# Designing a minibinder against a DUF3830 protein

The target is a DUF3830 domain-containing protein from Actinomycetota, and the sequence used may be just one domain of it. The binder is a 65-residue minibinder.

Target sequence: MKKLKLTVAFEDGDYVVFAKLHYDRAPNLIAAIEKVVPFSNPVRHARICESEWMLSTPYFAVEDENFSYPDPGDISLHRAGPHFCGWYERISPIGTTDIFASVAPEDLEEYRKKMGRTWEHPGAKMTVDIVEVEA

Starting binder: GEYEFKSEEEKREFLEELIEVRKEAVKNGKTPEIKLKRFTPSAREAIIEILRENGLLDEFELDYN

In silico complex, binder last:
Amino acid sequence: MKKLKLTVAFEDGDYVVFAKLHYDRAPNLIAAIEKVVPFSNPVRHARICESEWMLSTPYFAVEDENFSYPDPGDISLHRAGPHFCGWYERISPIGTTDIFASVAPEDLEEYRKKMGRTWEHPGAKMTVDIVEVEA
Amino acid sequence: GEYEFKSEEEKREFLEELIEVRKEAVKNGKTPEIKLKRFTPSAREAIIEILRENGLLDEFELDYN
Repeated sequence: MKKLKLTVAFEDGDYVVFAKLHYDRAPNLIAAIEKVVPFSNPVRHARICESEWMLSTPYFAVEDENFSYPDPGDISLHRAGPHFCGWYERISPIGTTDIFASVAPEDLEEYRKKMGRTWEHPGAKMTVDIVEVEA
Repeated sequence: GEYEFKSEEEKREFLEELIEVRKEAVKNGKTPEIKLKRFTPSAREAIIEILRENGLLDEFELDYN
């Protein structure tokens, strides 16, 4: 099955995590993302929204599809940036967002530890890809 | 650890985030909050000045806890 693959090039080694793609909820956004992967940018951290990393993206000319309140592990598109947003802990969300992928619950502990680094030390290169993985 | 602004670009990015968060909070009938605990004392002072300079000081709740 295809999954979102995130690779973050930290100074002490690459961190790799996979996320489920919500094809049933966000098919058009995922199809648009498939056309531009792989791509890389420096990963940032939100300073007002809690526990949220941000990654600048190409513009995607698709309508909102899966506008929901985010849970830990969810990854969304913020069109006004444009950037991806990812949450690695429970937050108190201000509003809904266009969620297209989610990190699996069993990966969340390491994800929190690794992505939490971006608060104090932003700028590591994150590479986004969609890859076939064994189910 | 606590975050400190490293450049004027980082302050500008923070202001952009302030504006976007305020828009979303207003859309949802909420008052946005800035949690200052994870910022250095110097960064907290810079945040207050950014808010003041942009007429946003009364638009956000500041939480020092």

The site consists mostly of target loops, notably Ala46 to Ser51 and Ser92 to Gly95, together with helical Trp119 and Glu120. The binder meets it with its first helix, a strand and several loop residues.

All structures and changes in binding described here are predicted by computation, and none is measured. Each trial mutates the parent sequence, meaning the best design so far, and is compared with it.

## Trial 1

After p.Tyr3Phe, p.Pro32Lys and p.Glu33Arg, predicted binding remains comparable. Binder Pro32 has no stable contact, whereas Lys32 lies against target Ile48, Glu50 and Ile94, forms a salt bridge with Glu50 and hydrogen-bonds to the Ser92 backbone. Binder Phe3 keeps the tyrosine's contacts, and Arg33 finds no lasting partner. Losses may offset the gains: binder Phe14 and Glu17 stop packing against target Arg47, and binder Lys30 loses its hydrogen bond to target Ile94. The parent sequence stays.

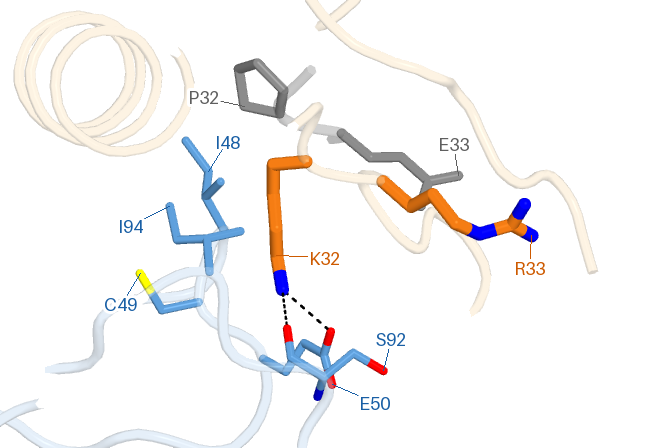
Binder p.Pro32Lys and p.Glu33Arg, with old side chains gray and new ones orange, beside target Ile48, Glu50, Ser92 and Ile94 in blue. Here and below, any dashes link polar atoms that lie close in one sampled model; some don't hold up in repeat predictions, and the text doesn't count them.

## Trial 2

Predicted affinity following p.Ala25Leu turns out far lower. Binder Ala25, in the first helix, only grazes target Ile94, and the leucine variant cannot be placed reliably on the target. A larger side chain may crowd this spot, though that is an inference. Alanine stays.

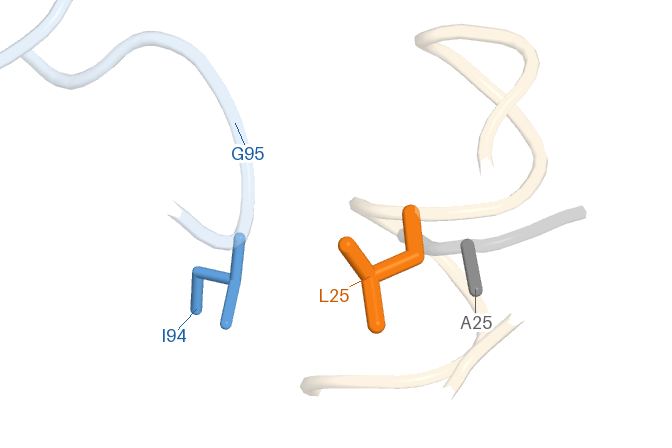
Binder p.Ala25Leu with target Ile94 and Gly95.

## Trial 3

With p.Glu33Gly, p.Lys35Arg and p.Arg38Gln present, the binder's hold is expected to loosen greatly. In the parent sequence, Glu33 skims target Ile48, Lys35 forms a salt bridge with target Glu50, and Arg38 rests against target Trp119 and makes a backbone hydrogen bond to it. The variant has no dependable binding geometry and is dropped. Glycine could destabilize the strand, or glutamine could cover the tryptophan poorly, but the effects cannot be separated.

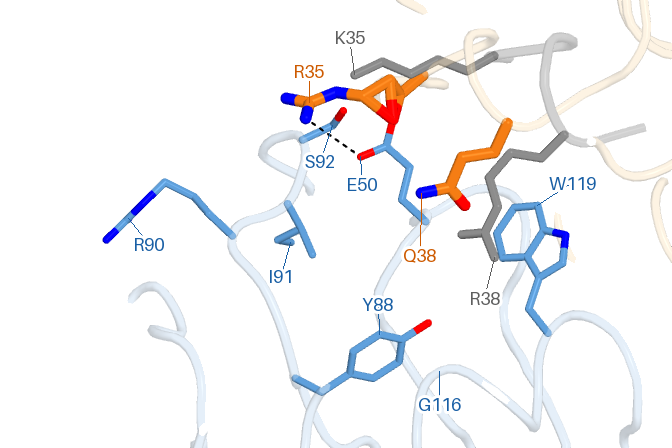
Binder p.Arg38Gln and p.Lys35Arg with target Glu50, Tyr88 and Trp119.

## Trial 4

The prediction for p.Arg38Tyr is strongly affinity-reducing. No convincing complex emerges, and the mutation is discarded. Binder Arg38 is long, flexible and positively charged, which suits the face of an aromatic ring such as target Trp119. A rigid, neutral tyrosine may be unable to reproduce that fit.

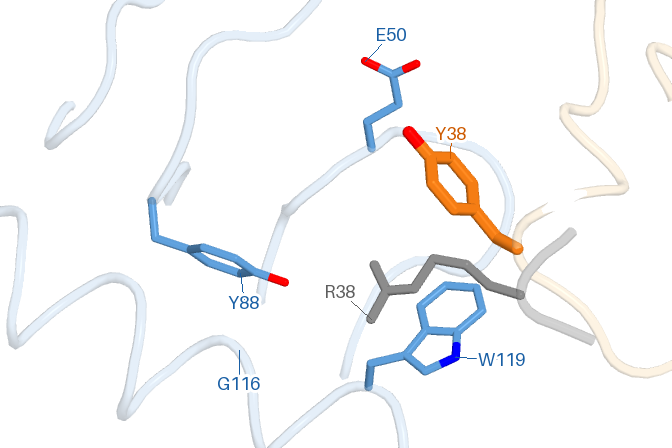
Binder p.Arg38Tyr, overlaid on the parent's pose, with target Glu50, Tyr88 and Trp119.

## Trial 5

After p.Glu20Thr, p.Glu24Ser and p.Ala25Trp, modelled binding deteriorates. In the parent sequence, Glu20 brushes target His78 and Ala80, while Glu24 leans on target Ile94. The variant's placement is uncertain, and it is set aside. Tryptophan may crowd position 25, as proposed for leucine, but threonine and serine also favor a helix less than glutamate does.

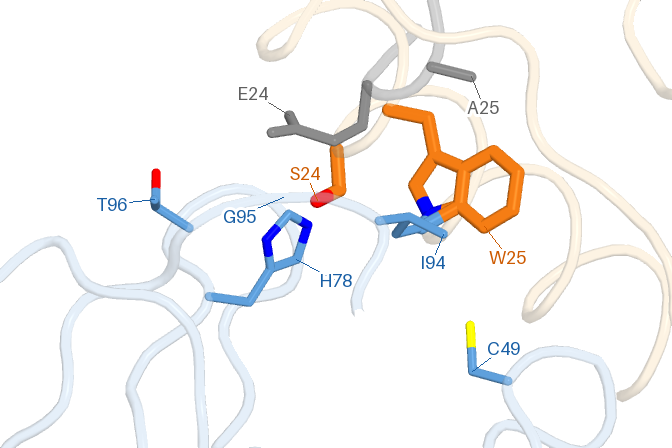
Binder p.Ala25Trp and p.Glu24Ser with target His78, Ile94 and Gly95.

## Trial 6

Computed affinity following p.Phe14Val, p.Glu17Tyr and p.Leu18Asn comes out lower. The original residues all pack against target Ile48 from the first helix, and Glu17 also hydrogen-bonds to the backbone of target Arg47, Ile48 and Cys49. A carboxylate suits a loop that presents backbone NH groups. Losing it, or the hydrophobic cover nearby, could explain why no clear docking is found. The parent sequence is retained.

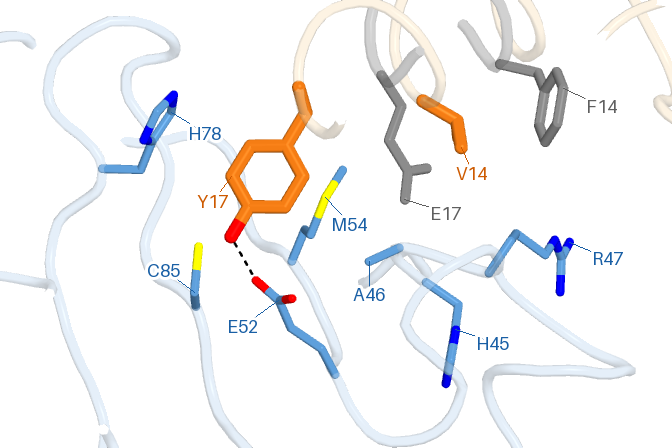
Binder p.Glu17Tyr and p.Phe14Val with target Ala46, Arg47 and His78.

## Trial 7

Provided p.Phe39Met is present, the binder's hold is predicted to loosen sharply. From a binder loop, Phe39 contacts target Arg47 and Trp119, both of which offer flat surfaces to a ring. Methionine yields no trustworthy complex, suggesting that hydrophobicity without the aromatic shape is insufficient. Phenylalanine stays.

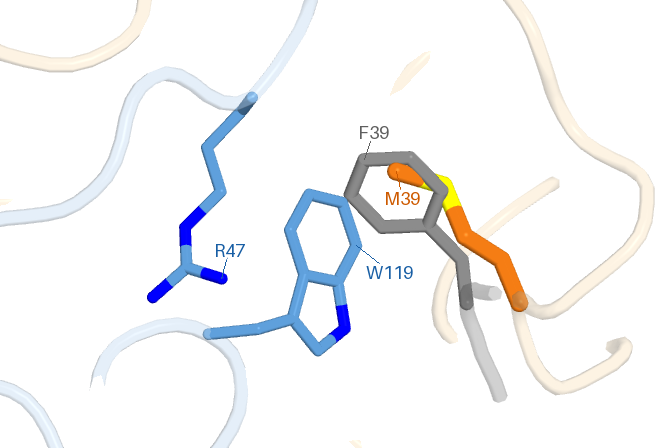
Binder p.Phe39Met, overlaid on the parent's pose, with target Arg47 and Trp119.

## Trial 8

Together, p.Phe14Met, p.Glu24Asp and p.Phe39Gln are modelled as strongly affinity-reducing. They remove the binder rings that meet target Arg47, Ile48 and Trp119, and shorten a side chain that reaches target Ile94. The variant lacks a credible placement and is rejected. Given trial 7, losing Phe39 might be enough, although the other mutations could contribute.

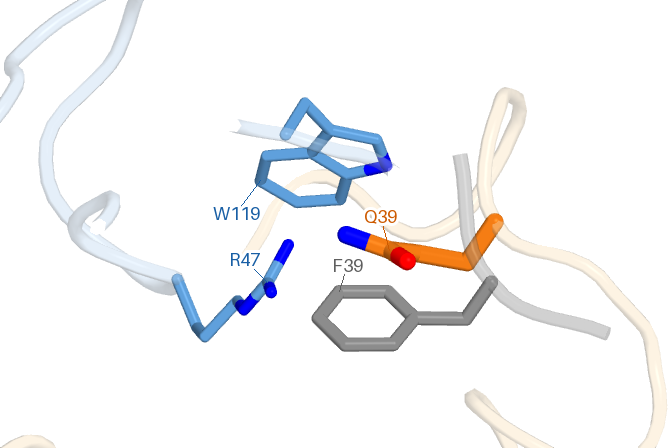
Binder p.Phe39Gln, overlaid on the parent's pose, with target Arg47 and Trp119.

## Trial 9

After p.Glu2Leu, p.Val26Lys and p.Pro32Lys, predicted binding improves. Binder Lys32 again packs against target Ile48 and Ile94, pairs with Glu50 and bonds to the Ser92 backbone. Its hydrocarbon stem and charged tip suit this mixed surface. Position 2 still only skims target Trp119 and Glu120, and position 26 has no stable contact.

Binder Val21 now reaches target Ile94, while binder Lys30 loses its hydrogen bond to that residue and binder Lys35 loses its salt bridge. Lys32 is a plausible contributor, but it is not tested alone and brings no net gain with its companions in trial 1. All three mutations enter the parent sequence.

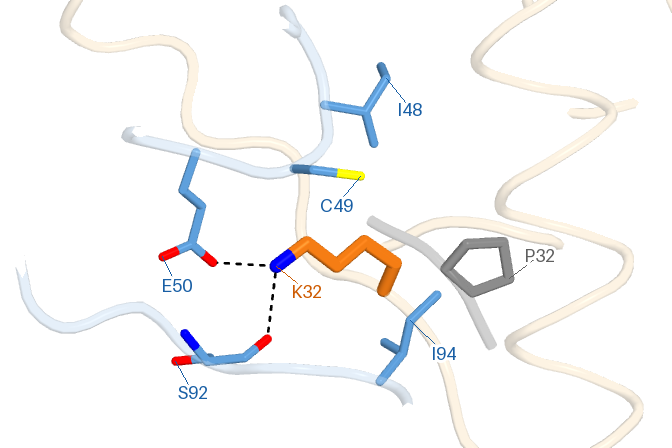
Binder p.Pro32Lys with target Ile48, Glu50, Ser92 and Ile94.

## Trial 10

Predicted affinity following p.Tyr3Phe is essentially unchanged. Either ring lies against target Arg47 and Trp119, so the hydroxyl seems dispensable. Binder Phe14 and Glu17 lose their packing with target Arg47, and binder Lys30 its hydrogen bond to target Pro93, at no evident cost. The mutation is not adopted here.

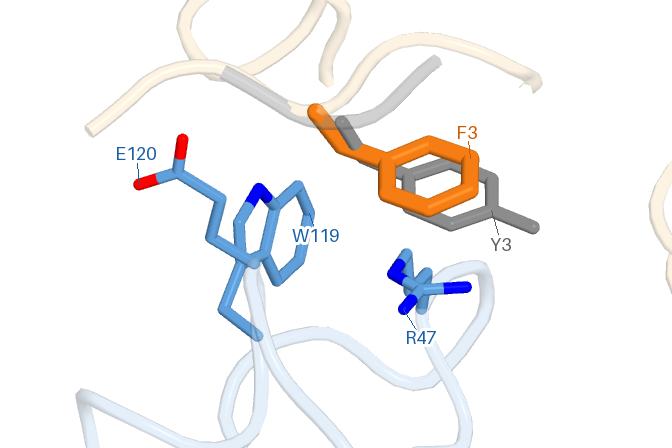
Binder p.Tyr3Phe with target Arg47, Trp119 and Glu120.

## Trial 11

With p.Lys37Ala present, the binder's hold is expected to loosen. Neither residue at this loop position contacts the target consistently, but binder Ile34 loses its packing against target Ile48. The effect may be indirect, and the contacts do not establish a cause. Lysine stays.

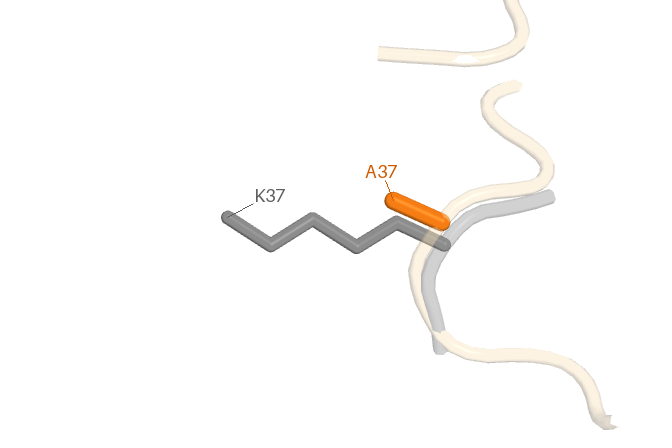
Binder p.Lys37Ala, with no target residue near enough to draw.

## Trial 12

The combination of p.Glu17Leu, p.Glu24Ile and p.Arg38Leu is predicted to be strongly affinity-reducing. It replaces charged interface residues with hydrophobic ones and leaves the binding geometry unresolved. A leucine side chain cannot make the hydrogen bonds of binder Glu17, but altered packing at target Ile94 and Trp119 could matter too. None of the mutations is kept.

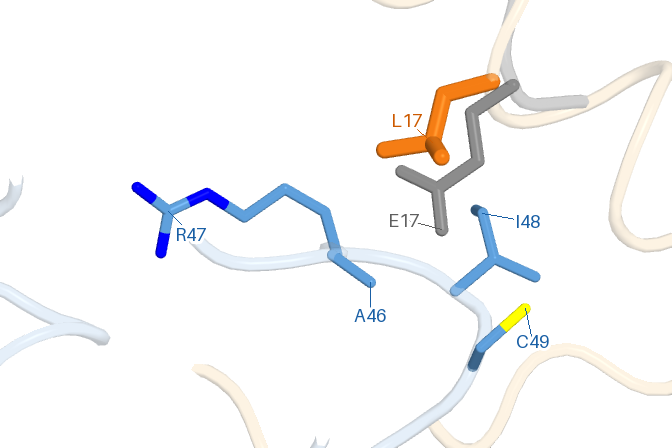
Binder p.Glu17Leu, overlaid on the parent's pose, with target Ala46, Arg47, Ile48 and Cys49.

## Trial 13

After p.Leu18Ala, computed binding improves. Binder Leu18 presses against target Ile48, whereas alanine hardly reaches it, so direct contact does not explain the gain. Perhaps a smaller residue lets the first helix settle more comfortably. Ala18 joins the parent sequence.

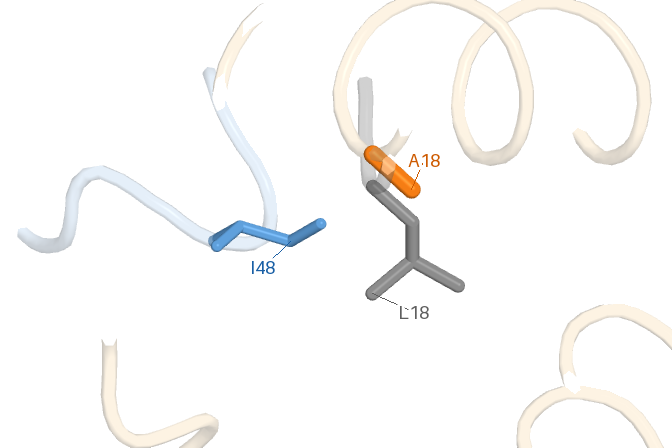
Binder p.Leu18Ala with target Ile48.

## Trial 14

Modelled affinity following p.Ala18Phe turns out far lower. With a large ring replacing the methyl group beside target Ile48, the binder no longer docks convincingly. Alanine outperforming both leucine and phenylalanine suggests limited room here, and Ala18 is retained.

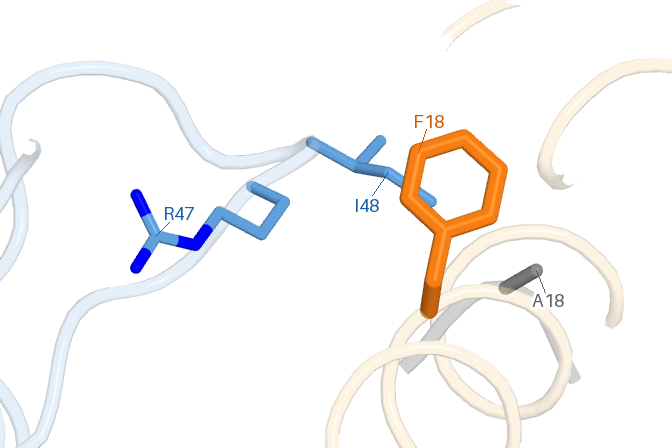
Binder p.Ala18Phe, overlaid on the parent's pose, with target Arg47 and Ile48.

## Trial 15

With p.Tyr3Phe, p.Lys37Ala and p.Asp58Glu present, the binder's grip is predicted to hold about steady. Phe3 preserves the packing against target Arg47 and Trp119, while binder positions 37 and 58 have no lasting target contact before or after. The contacts do not explain why the penalty from trial 11 is absent. The parent sequence stands.

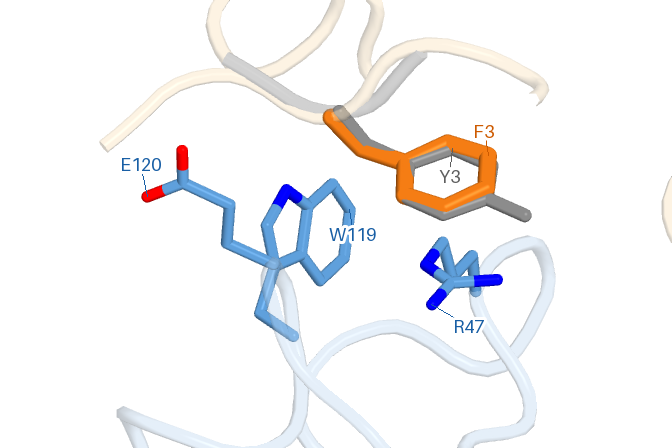
Binder p.Tyr3Phe beside target Arg47, Trp119 and Glu120.

## Trial 16

The prediction for p.Tyr3Phe, p.Lys27Arg and p.Lys37Ala is roughly affinity-neutral. Binder position 3 keeps its partners, positions 27 and 37 still have no steady ones, and Phe14 loses contact with target Arg47. The cost of Ala37 thus appears to depend on the surrounding sequence. Nothing is carried forward.

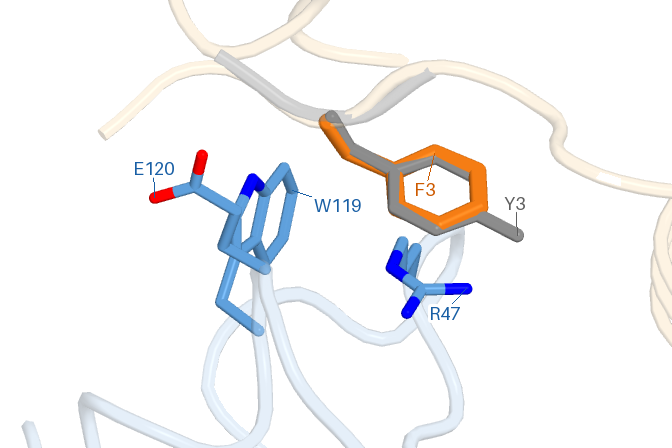
Binder p.Tyr3Phe near target Arg47, Trp119 and Glu120.

## Trial 17

After p.Tyr3Phe, p.Lys23Ala and p.Leu36Met, predicted binding improves. Phe3 packs as tyrosine does, and neither helix position 23 nor loop position 36 engages the target steadily, before or after. The gains appear elsewhere: binder Ala25 meets target Ile94, and binder Phe60 meets target Ile48. This suggests an adjustment within the binder, for which no single mutation can be credited. All three are kept.

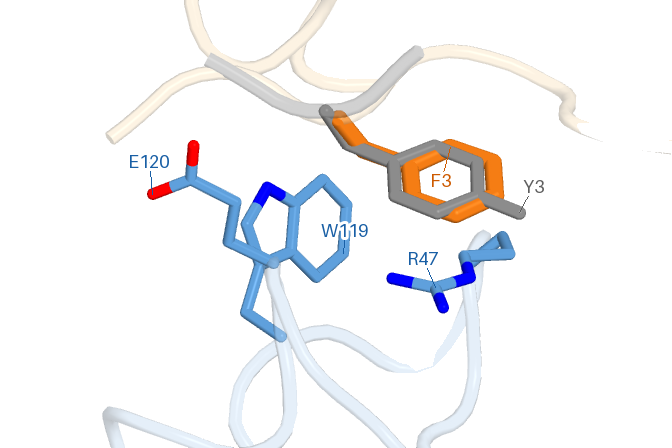
Binder p.Tyr3Phe alongside target Arg47, Trp119 and Glu120.

## The resulting design

The best design comes from trial 17 and is predicted to bind far better than the starting binder. It carries p.Glu2Leu, p.Tyr3Phe, p.Leu18Ala, p.Lys23Ala, p.Val26Lys, p.Pro32Lys and p.Leu36Met.

Final binder: GLFEFKSEEEKREFLEEAIEVRAEAKKNGKTKEIKMKRFTPSAREAIIEILRENGLLDEFELDYN

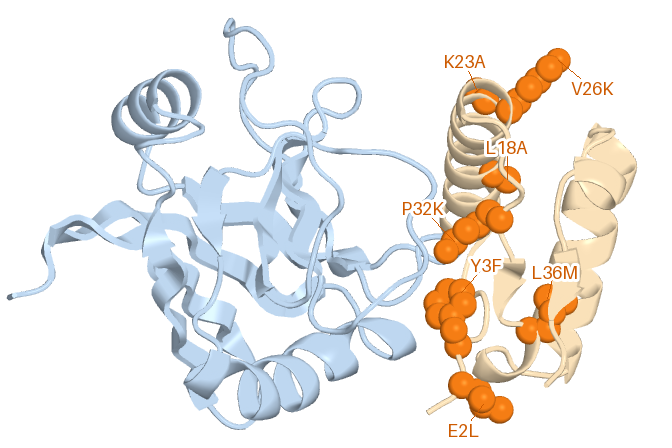
The final complex, with the target pale blue, the binder pale orange and side chains that differ from the start as orange spheres.

## What this target wants

The predictions favor aromatic binder residues around target Arg47 and Trp119: phenylalanine at 39 and either phenylalanine or tyrosine at 3, with arginine at 38 against the tryptophan. They also favor keeping binder Phe14 against target Arg47 and Ile48, and binder Glu17 bonded to that loop's backbone, although both are mutated only in combinations.

The best model covers target Ile48 and Ile94 with binder residues including Val21, Ala25, Ile34 and Phe60. Binder Lys32 spans both isoleucines and pairs with target Glu50, though its individual contribution is untested.

Alanine is favored at binder positions 18 and 25. The changes to avoid are bulk at either of those positions, loss of the ring at 39, tyrosine at 38 and wholesale replacement of charged interface residues with hydrophobic ones. Binder positions without direct contacts, such as 37, also deserve care because they can shift predicted binding.